The target was a bacterial two-component transcriptional regulator of the winged helix family, possibly a single domain of the full protein. The site was a mostly helical surface bordered by loops, and the binder was a nanobody. All structures and outcomes described here were computed, and none was measured in an assay.

Target sequence: MVDAGDLVIDLGAATVTRAGERVHLTPREWGVLQMLVAHRGRLVTQRQLLQTVWGPAYTEETQYLRVYMGQLRRKLETDPAHPRHLITEAGRGYRFEVPAAGERPSEDR

Starting nanobody: QVQLVETGGGLVQAGGSLRLSCAASGNLSNIVRMGWFRQAPGKQRELVAAIWTSGVTDYADSVKGRFTISRDNTKGSVYLQMNSLKPEDTAVYYCAAVVISSSGDVTWYWGRGTQVTVSS

Predicted starting complex, target first:
């Protein structure tokens, strides 16, 4: 179980909720998401995602990843244009982030 | 370091059913996904069905509603129940396993394949 505030991901149950409401993911969306969440805080390369989710012959089809990342951000991010969890590492791949302990946005400070 | 052995293939009439089994052995600890691919003569190998260690399944559009993939977590075995078979399902079916090493290297392991032939 990964609790990222308004986003809760349960890898064992294969469920995702945002703000308490269940979010439907297609199998390919789920495949991409669970790779990123399983390696959270660390880079998952474009090649790792393509080969694991699509197959060993998929090494250069980065446009597939861009489409799926866009779909995931639209479903899971508060602002898909400025993602907080589904981070692009330009030219390399993607990373899933959970805010670190002690990181708090302060509107009073 | 992963060996995969398929069983259950054979000849069946259109509309019939078969159940494929895949036994995995060796170092199973880093498998993240298992599944079935198929290859008809003159065609590229294509995904049929896959199952993640989380239990999430993925199917090719051509088999949705007819095929069911399942897994025995304790044995590392994977099964494909194939119902309502059609002549176009005729192919060699390969079991596959995906391993990701601690360094992030992706390795695919394949079985020898089992022939499925669907007569009209």
């Amino acid at each position: 179980m990964v609790d990222a505030g308004d986003l809760v991901i349960d890898l064992g149950a294969a469920t995702v909720t945002r703000a308490g409401e269940r979010v439907h993911l297609t199998p390919r969306e789920w495949g991409v998401l669970q790779m990123l969440v399983a390696h959270r805080g660390r880079l998952v390369t474009q090649r790792q995602l393509l080969q694991t989710v699509w197959g060993p012959a998929y090494t250069e089809e980065t446009q597939y990843l861009r489409v799926y990342m866009g779909q995931l951000r639209r479903k899971l991010e508060t602002d898909p244009a400025h993602p907080r969890h589904l981070i692009t590492e330009a030219g390399r791949g993607y990373r899933f982030e959970v805010p670190a302990a002690g990181e708090r946005p302060s509107e009073d400070r | 370091q992963v060996q995969l052995v398929e069983t259950g293939g054979g000849l069946v009439q259109a509309g019939g059913s078969l159940r494929l089994s895949c036994a995995a052995s060796g170092n199973l600890s880093n498998i993240v996904r298992m599944g079935w691919f198929r290859q008809a003569p003159g065609k590229q190998r294509e995904l049929v069905a896959a199952i993640w260690t989380s239990g999430v399944t993925d199917y090719a559009d051509s088999v949705k509603g007819r095929f069911t993939i399942s897994r025995d977590n304790t044995k590392g075995s994977v099964y494909l129940q194939m119902n309502s078979l059609k002549p176009e399902d005729t192919a060699v079916y390969y079991c596959a396993a995906v391993v990701i090493s601690s360094s992030g290297d992706v390795t695919w392991y394949w079985g020898r394949g089992t022939q499925v032939t669907v007569s009209s």

In the starting model, the nanobody's CDR2 lay mainly against the target helix spanning P27 to M35. CDR1 reached the backbone of target T52 and V53, while CDR3 chiefly covered the target stretch from Q48 to P56. Each variant was made from the working design, meaning the best so far, and replaced it only if it ranked better. Substitutions always refer to the nanobody.

W52->L, in CDR2, was predicted to be damaging. The tryptophan had bridged two helical segments of the target, touching G31, Q34 and M35 on one and T52 and V53 on the other. The variant could not be placed reliably, so its contacts were unknown, but leucine was probably too small to replace that broad ring.

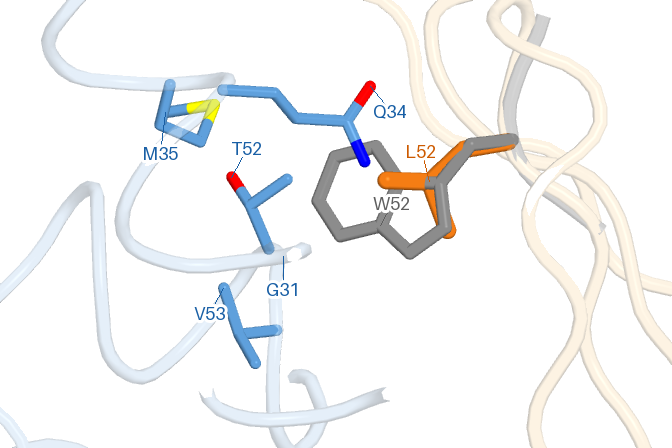
W52->L overlaid on the earlier pose near target G31, Q34, M35, T52 and V53, with the old side chain gray, the new one orange and target residues blue. Throughout, dashed lines are the polar contacts of just the one model drawn; only those that persist from model to model count as bonds in the text.

S54->I, also in CDR2, left predicted binding about unchanged. Serine had formed a hydrogen bond with target Q34, which an isoleucine side chain cannot do. This suggested that the bond was dispensable, although the variant's pose was too uncertain to show whether anything replaced it. Serine stayed.

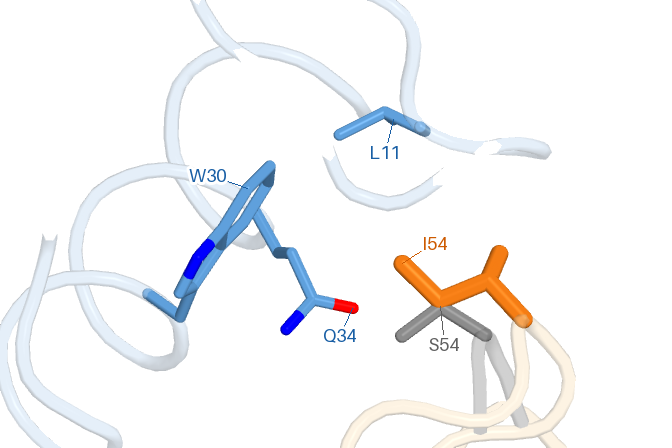
S54->I beside target L11, W30 and Q34.

With W108->H in CDR3, the design ranked worse. Tryptophan had donated a hydrogen bond to the backbone of target Q51 and rested against Q51, G55 and P56. Histidine can also donate such a bond, but its smaller ring presumably covered less of this surface. No dependable pose was available to check that reading.

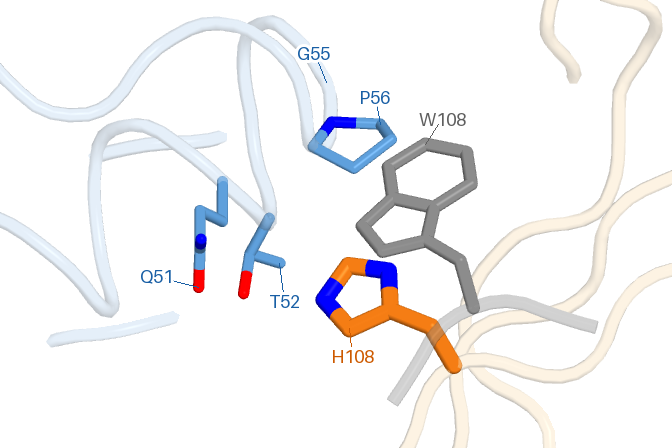
W108->H with target Q51, T52, G55 and P56.

Predicted binding was reduced by V106->A in CDR3. Valine had leaned on target Q48, and trimming its two methyl groups may have removed useful packing, since even a polar glutamine offers a nonpolar stem. Where the alanine variant sat on the target remained unclear.

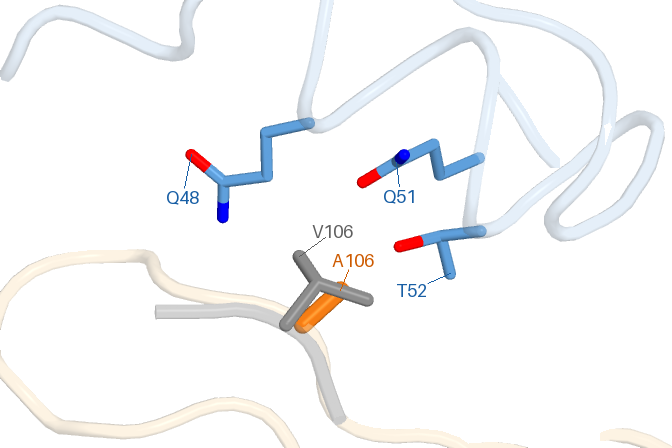
V106->A near target Q48, Q51 and T52.

G104->P, in the same loop, was predicted to be tolerated, with no clear gain. The glycine backbone had made a hydrogen bond to target Q48. Proline restricts the backbone and lacks an amide hydrogen, but without a trustworthy pose the fate of that bond was unknown. The starting sequence remained the working design.

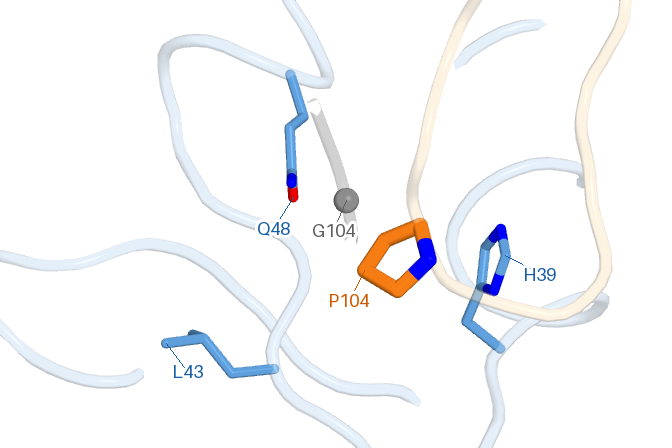
G104->P alongside target H39, L43 and Q48.

R33->K, in CDR1, was predicted to boost binding. Arginine had hydrogen-bonded to the backbone of target T52 and V53 and pressed against V53. Lysine kept the bonds without that packing, and nanobody V98 also lost touch with target T52. The compact ammonium group may have suited the backbone carbonyls better, though the contacts alone did not explain the gain. K33 was carried forward.

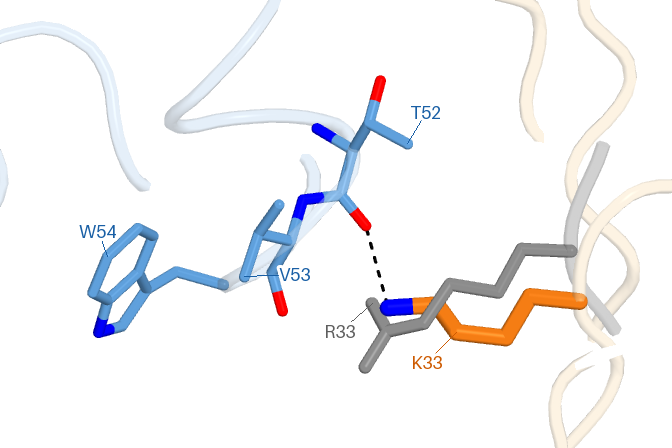
R33->K facing target T52, V53 and W54.

The modelled interaction got stronger with G104->A in CDR3. Alanine preserved the backbone hydrogen bond to target Q48 and added contact with target H39, while nanobody I100 gained packing against target T52. A single methyl group apparently filled a small space, and it may also have steadied the loop. A104 joined K33 in the working design.

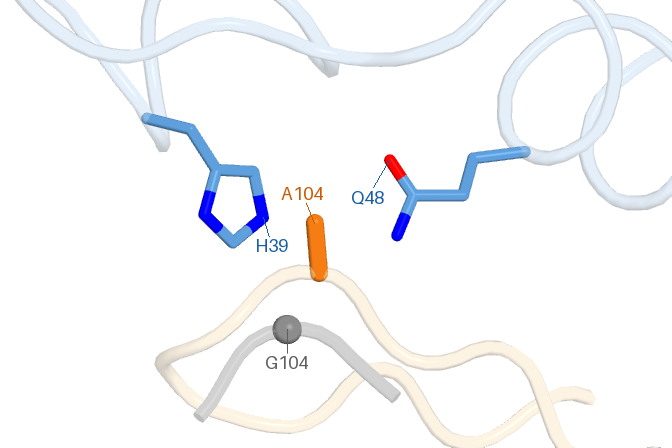
G104->A with target H39 and Q48.

D58->N, in CDR2, was predicted to diminish binding sharply. Asparagine still touched target P27, but the aspartate's salt bridge to target R28 disappeared, as did the contact between nanobody I100 and target T52. Because the two side chains are nearly the same shape, the missing negative charge was the likeliest cause.

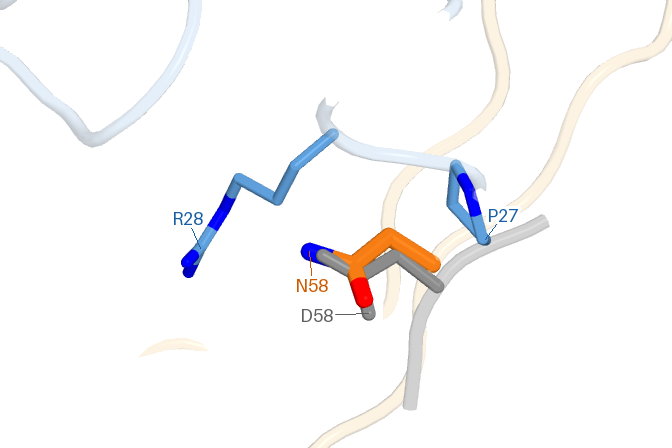
D58->N next to target P27 and R28.

The CDR2 substitution T53->D was predicted to be advantageous. Threonine had made no consistent contact, whereas aspartate formed a hydrogen bond with target Q34, whose amide is a natural donor to a carboxylate. Across the interface, the backbone of nanobody S101 gained a bond to target H39. Either bond could have contributed, and D53 was kept.

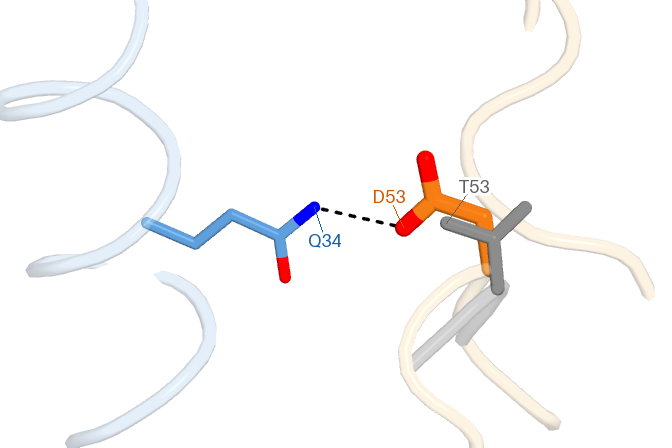
T53->D beside target Q34.

A104->R, in CDR3, ranked far worse. The backbone bond to target Q48 survived, and arginine traded alanine's contact with target H39 for packing against target R42 and a bond to the backbone of target L43. However, it brought a positive charge close to that of R42. Nanobody I100 also parted from target T52, and nanobody S101 from target H39. Repulsion and bulk probably outweighed the new contacts.

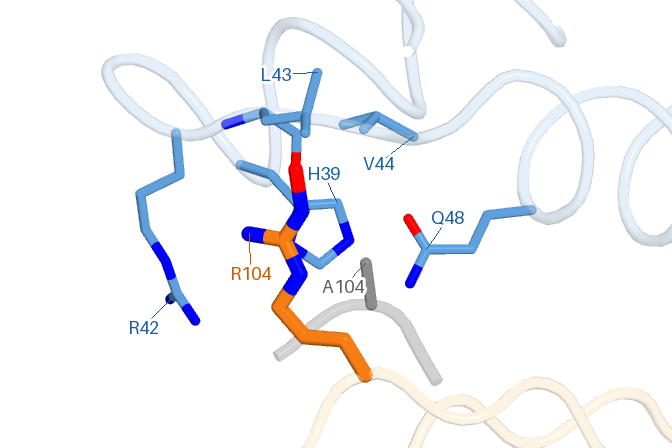
A104->R among target H39, R42, L43, V44 and Q48.

D58->G in CDR2 greatly reduced predicted binding. Glycine retained neither the salt bridge to target R28 nor the packing against target P27, and the bond from nanobody S101 to target H39 was lost too. Together with the asparagine result, this pointed to the charge pair as an important anchor.

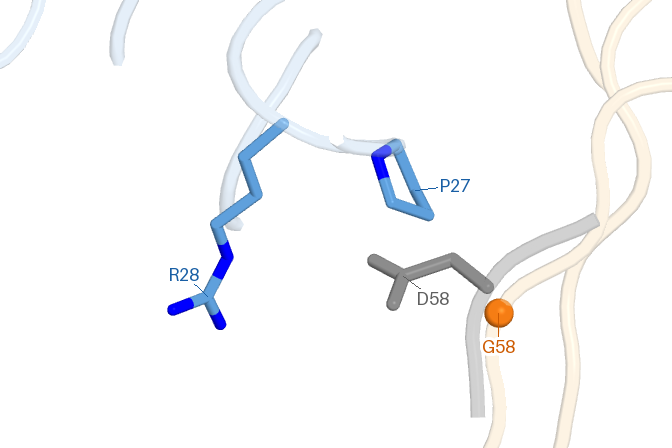
D58->G near target P27 and R28.

With V106->I in CDR3, the modelled interaction became much weaker. Isoleucine touched target Q48 just as valine had, but nanobody I100 no longer reached target T52. That modest change hardly accounted for so large a drop, though the extra carbon may have displaced the loop. Since alanine had also fared worse, the position seemed to need a closely matched size.

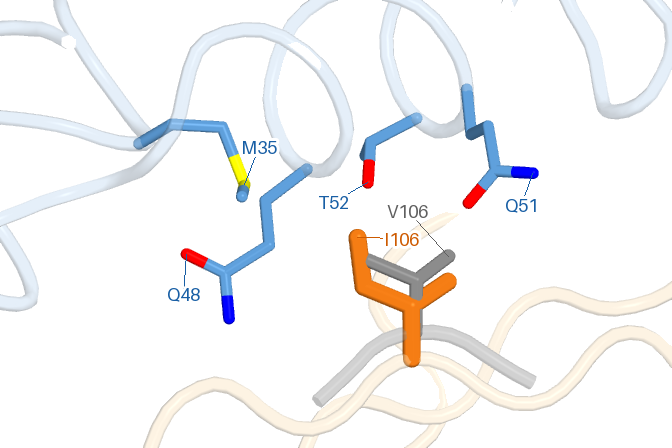
V106->I with target M35, Q48, Q51 and T52.

S102->A, in CDR3, was predicted to be neutral. Serine had only grazed target H39 and R42, while the alanine variant made backbone hydrogen bonds to both. Such bonds need no particular side chain, and here they brought no evident advantage, so the working design retained S102.

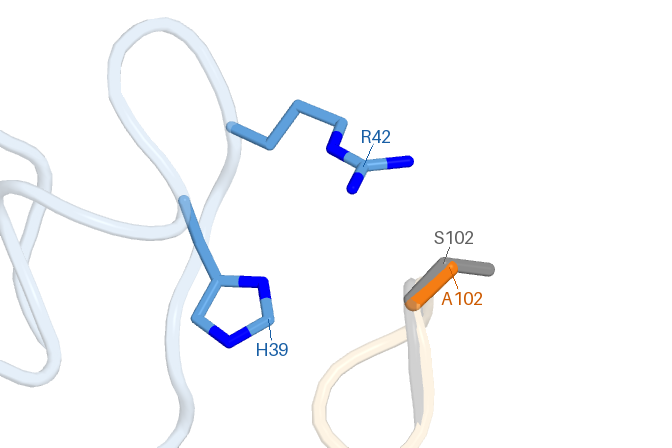
S102->A alongside target H39 and R42.

A104->T was predicted to be strongly damaging. This CDR3 position lost its packing against target H39 and its backbone bond to target Q48, which threonine merely brushed. Nanobody S101 and W110 also let go of target H39 and P56, respectively. Nanobody W52 gained contact with target M35 and nanobody S54 a bond to target Q34, but these did not compensate. Branching so near the backbone may have pushed the loop out of place.

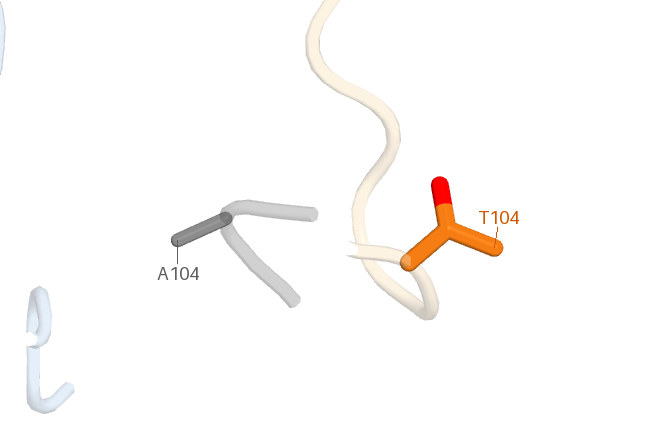
A104->T, with the earlier binder overlaid on the new pose and no target residue near enough to draw.

Predicted binding fell steeply with D53->W in CDR2. Despite its size, tryptophan found no stable contact to replace the aspartate's hydrogen bond with target Q34. The bond between nanobody S101 and target H39, which had arrived with aspartate, vanished as well. The position appeared to favor a short polar acceptor over added hydrophobic surface.

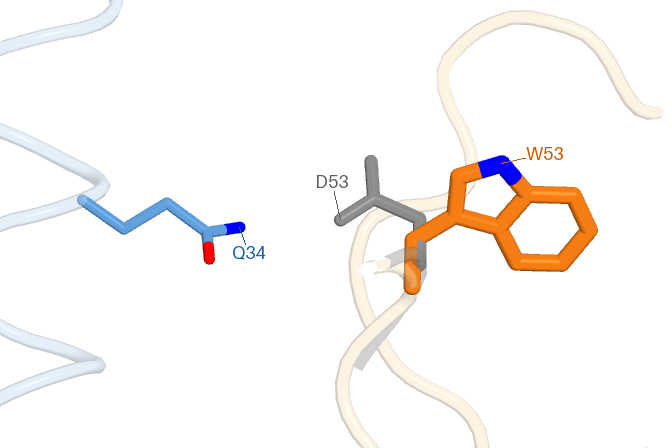
D53->W next to target Q34.

I100->V, in CDR3, improved predicted binding. Isoleucine had touched target M35 and T52, and valine kept only M35, so no new contact explained the result. The shorter side chain may have let the loop settle more comfortably. The gain also cautioned against blaming earlier declines on the lost T52 contact alone. V100 entered the working design.

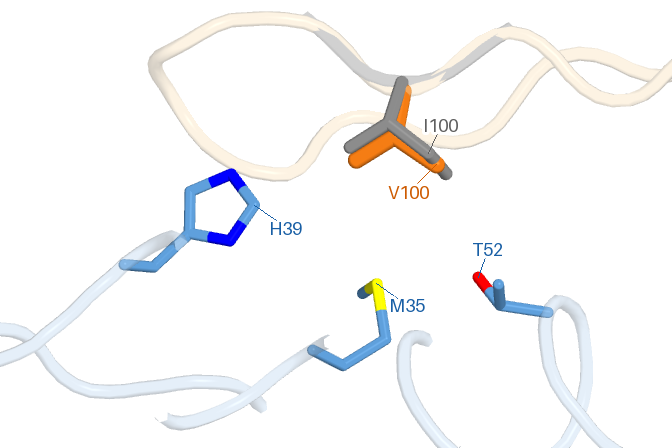
I100->V with target M35, H39 and T52.

The CDR3 variant W108->G ranked far worse. Removing the ring abolished the hydrogen bond to the backbone of target Q51 and the packing across Q51, G55 and P56, leaving only a faint touch on P56. Nanobody V98 picked up contacts with target T52 and P56, while nanobody S54 lost its bond and packing with target W30. As with histidine, the result suggested that this patch needed the large indole.

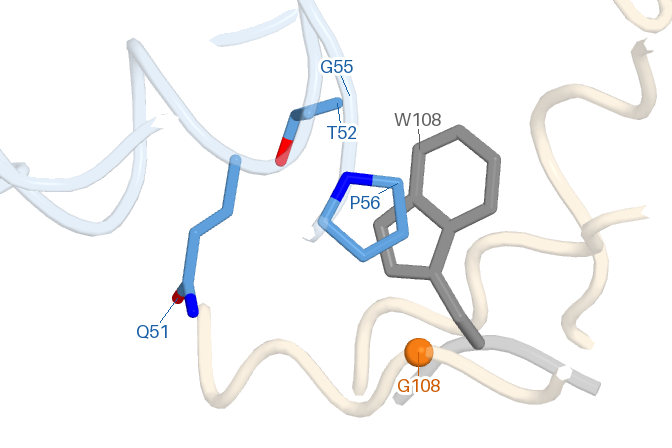
W108->G near target Q51, T52, G55 and P56.

S103->R, in CDR3, left predicted binding essentially unchanged. Serine had scarcely reached target Q48, and arginine lay close to the like-charged target R42. Unlike at position 104, that proximity came with no clear penalty, perhaps because the side chain had more freedom to move. The substitution was not adopted.

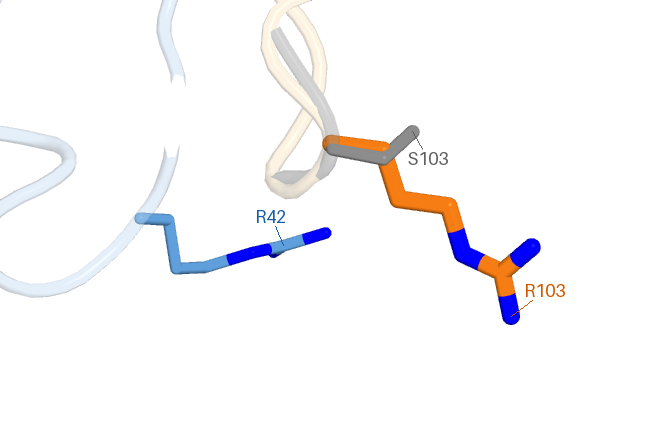
S103->R beside target R42.

The best design overall combined R33->K, T53->D, I100->V and G104->A. It ranked far better than the starting nanobody, and its interface was predicted with confidence.

Final nanobody: QVQLVETGGGLVQAGGSLRLSCAASGNLSNIVKMGWFRQAPGKQRELVAAIWDSGVTDYADSVKGRFTISRDNTKGSVYLQMNSLKPEDTAVYYCAAVVVSSSADVTWYWGRGTQVTVSS

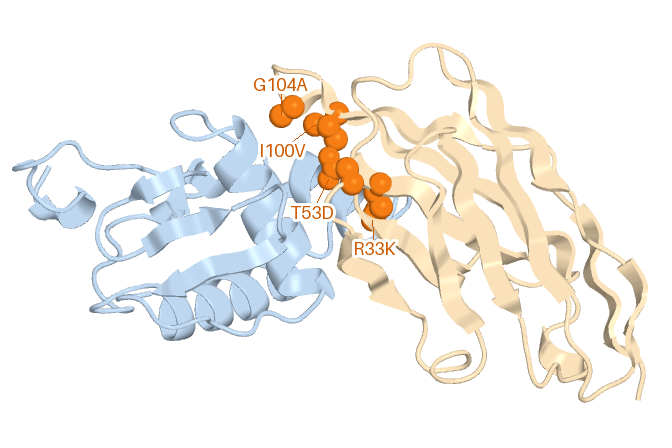
The whole final complex, with the target pale blue, the nanobody pale orange and the side chains that differ from the start as orange spheres.

Taken together, the predictions favored a binder anchored by two large aromatics and a negative charge. Nanobody W52 bridged the target's helical segments, W108 covered target Q51, G55 and P56, and nanobody D58 paired with target R28. Around these anchors, the preferred polar partners were lysine at 33, for the backbone of target T52 and V53, and aspartate at 53, for target Q34. Nanobody V56 and W110 added packing but were never varied.

Along CDR3, the predictions favored compact nonpolar side chains: valine at 100 against target M35, alanine at 104 against target H39, and valine at 106 against target Q48. The loop's backbone supplied hydrogen bonds to target H39, R42 and Q48. Nanobody positions 54, 102 and 103 each tolerated the one substitution tried. The changes to avoid, as modelled, were shrinking W52 or W108, removing the charge at 58, putting tryptophan at 53, placing arginine or threonine at 104, and making the side chain at 106 either smaller or larger.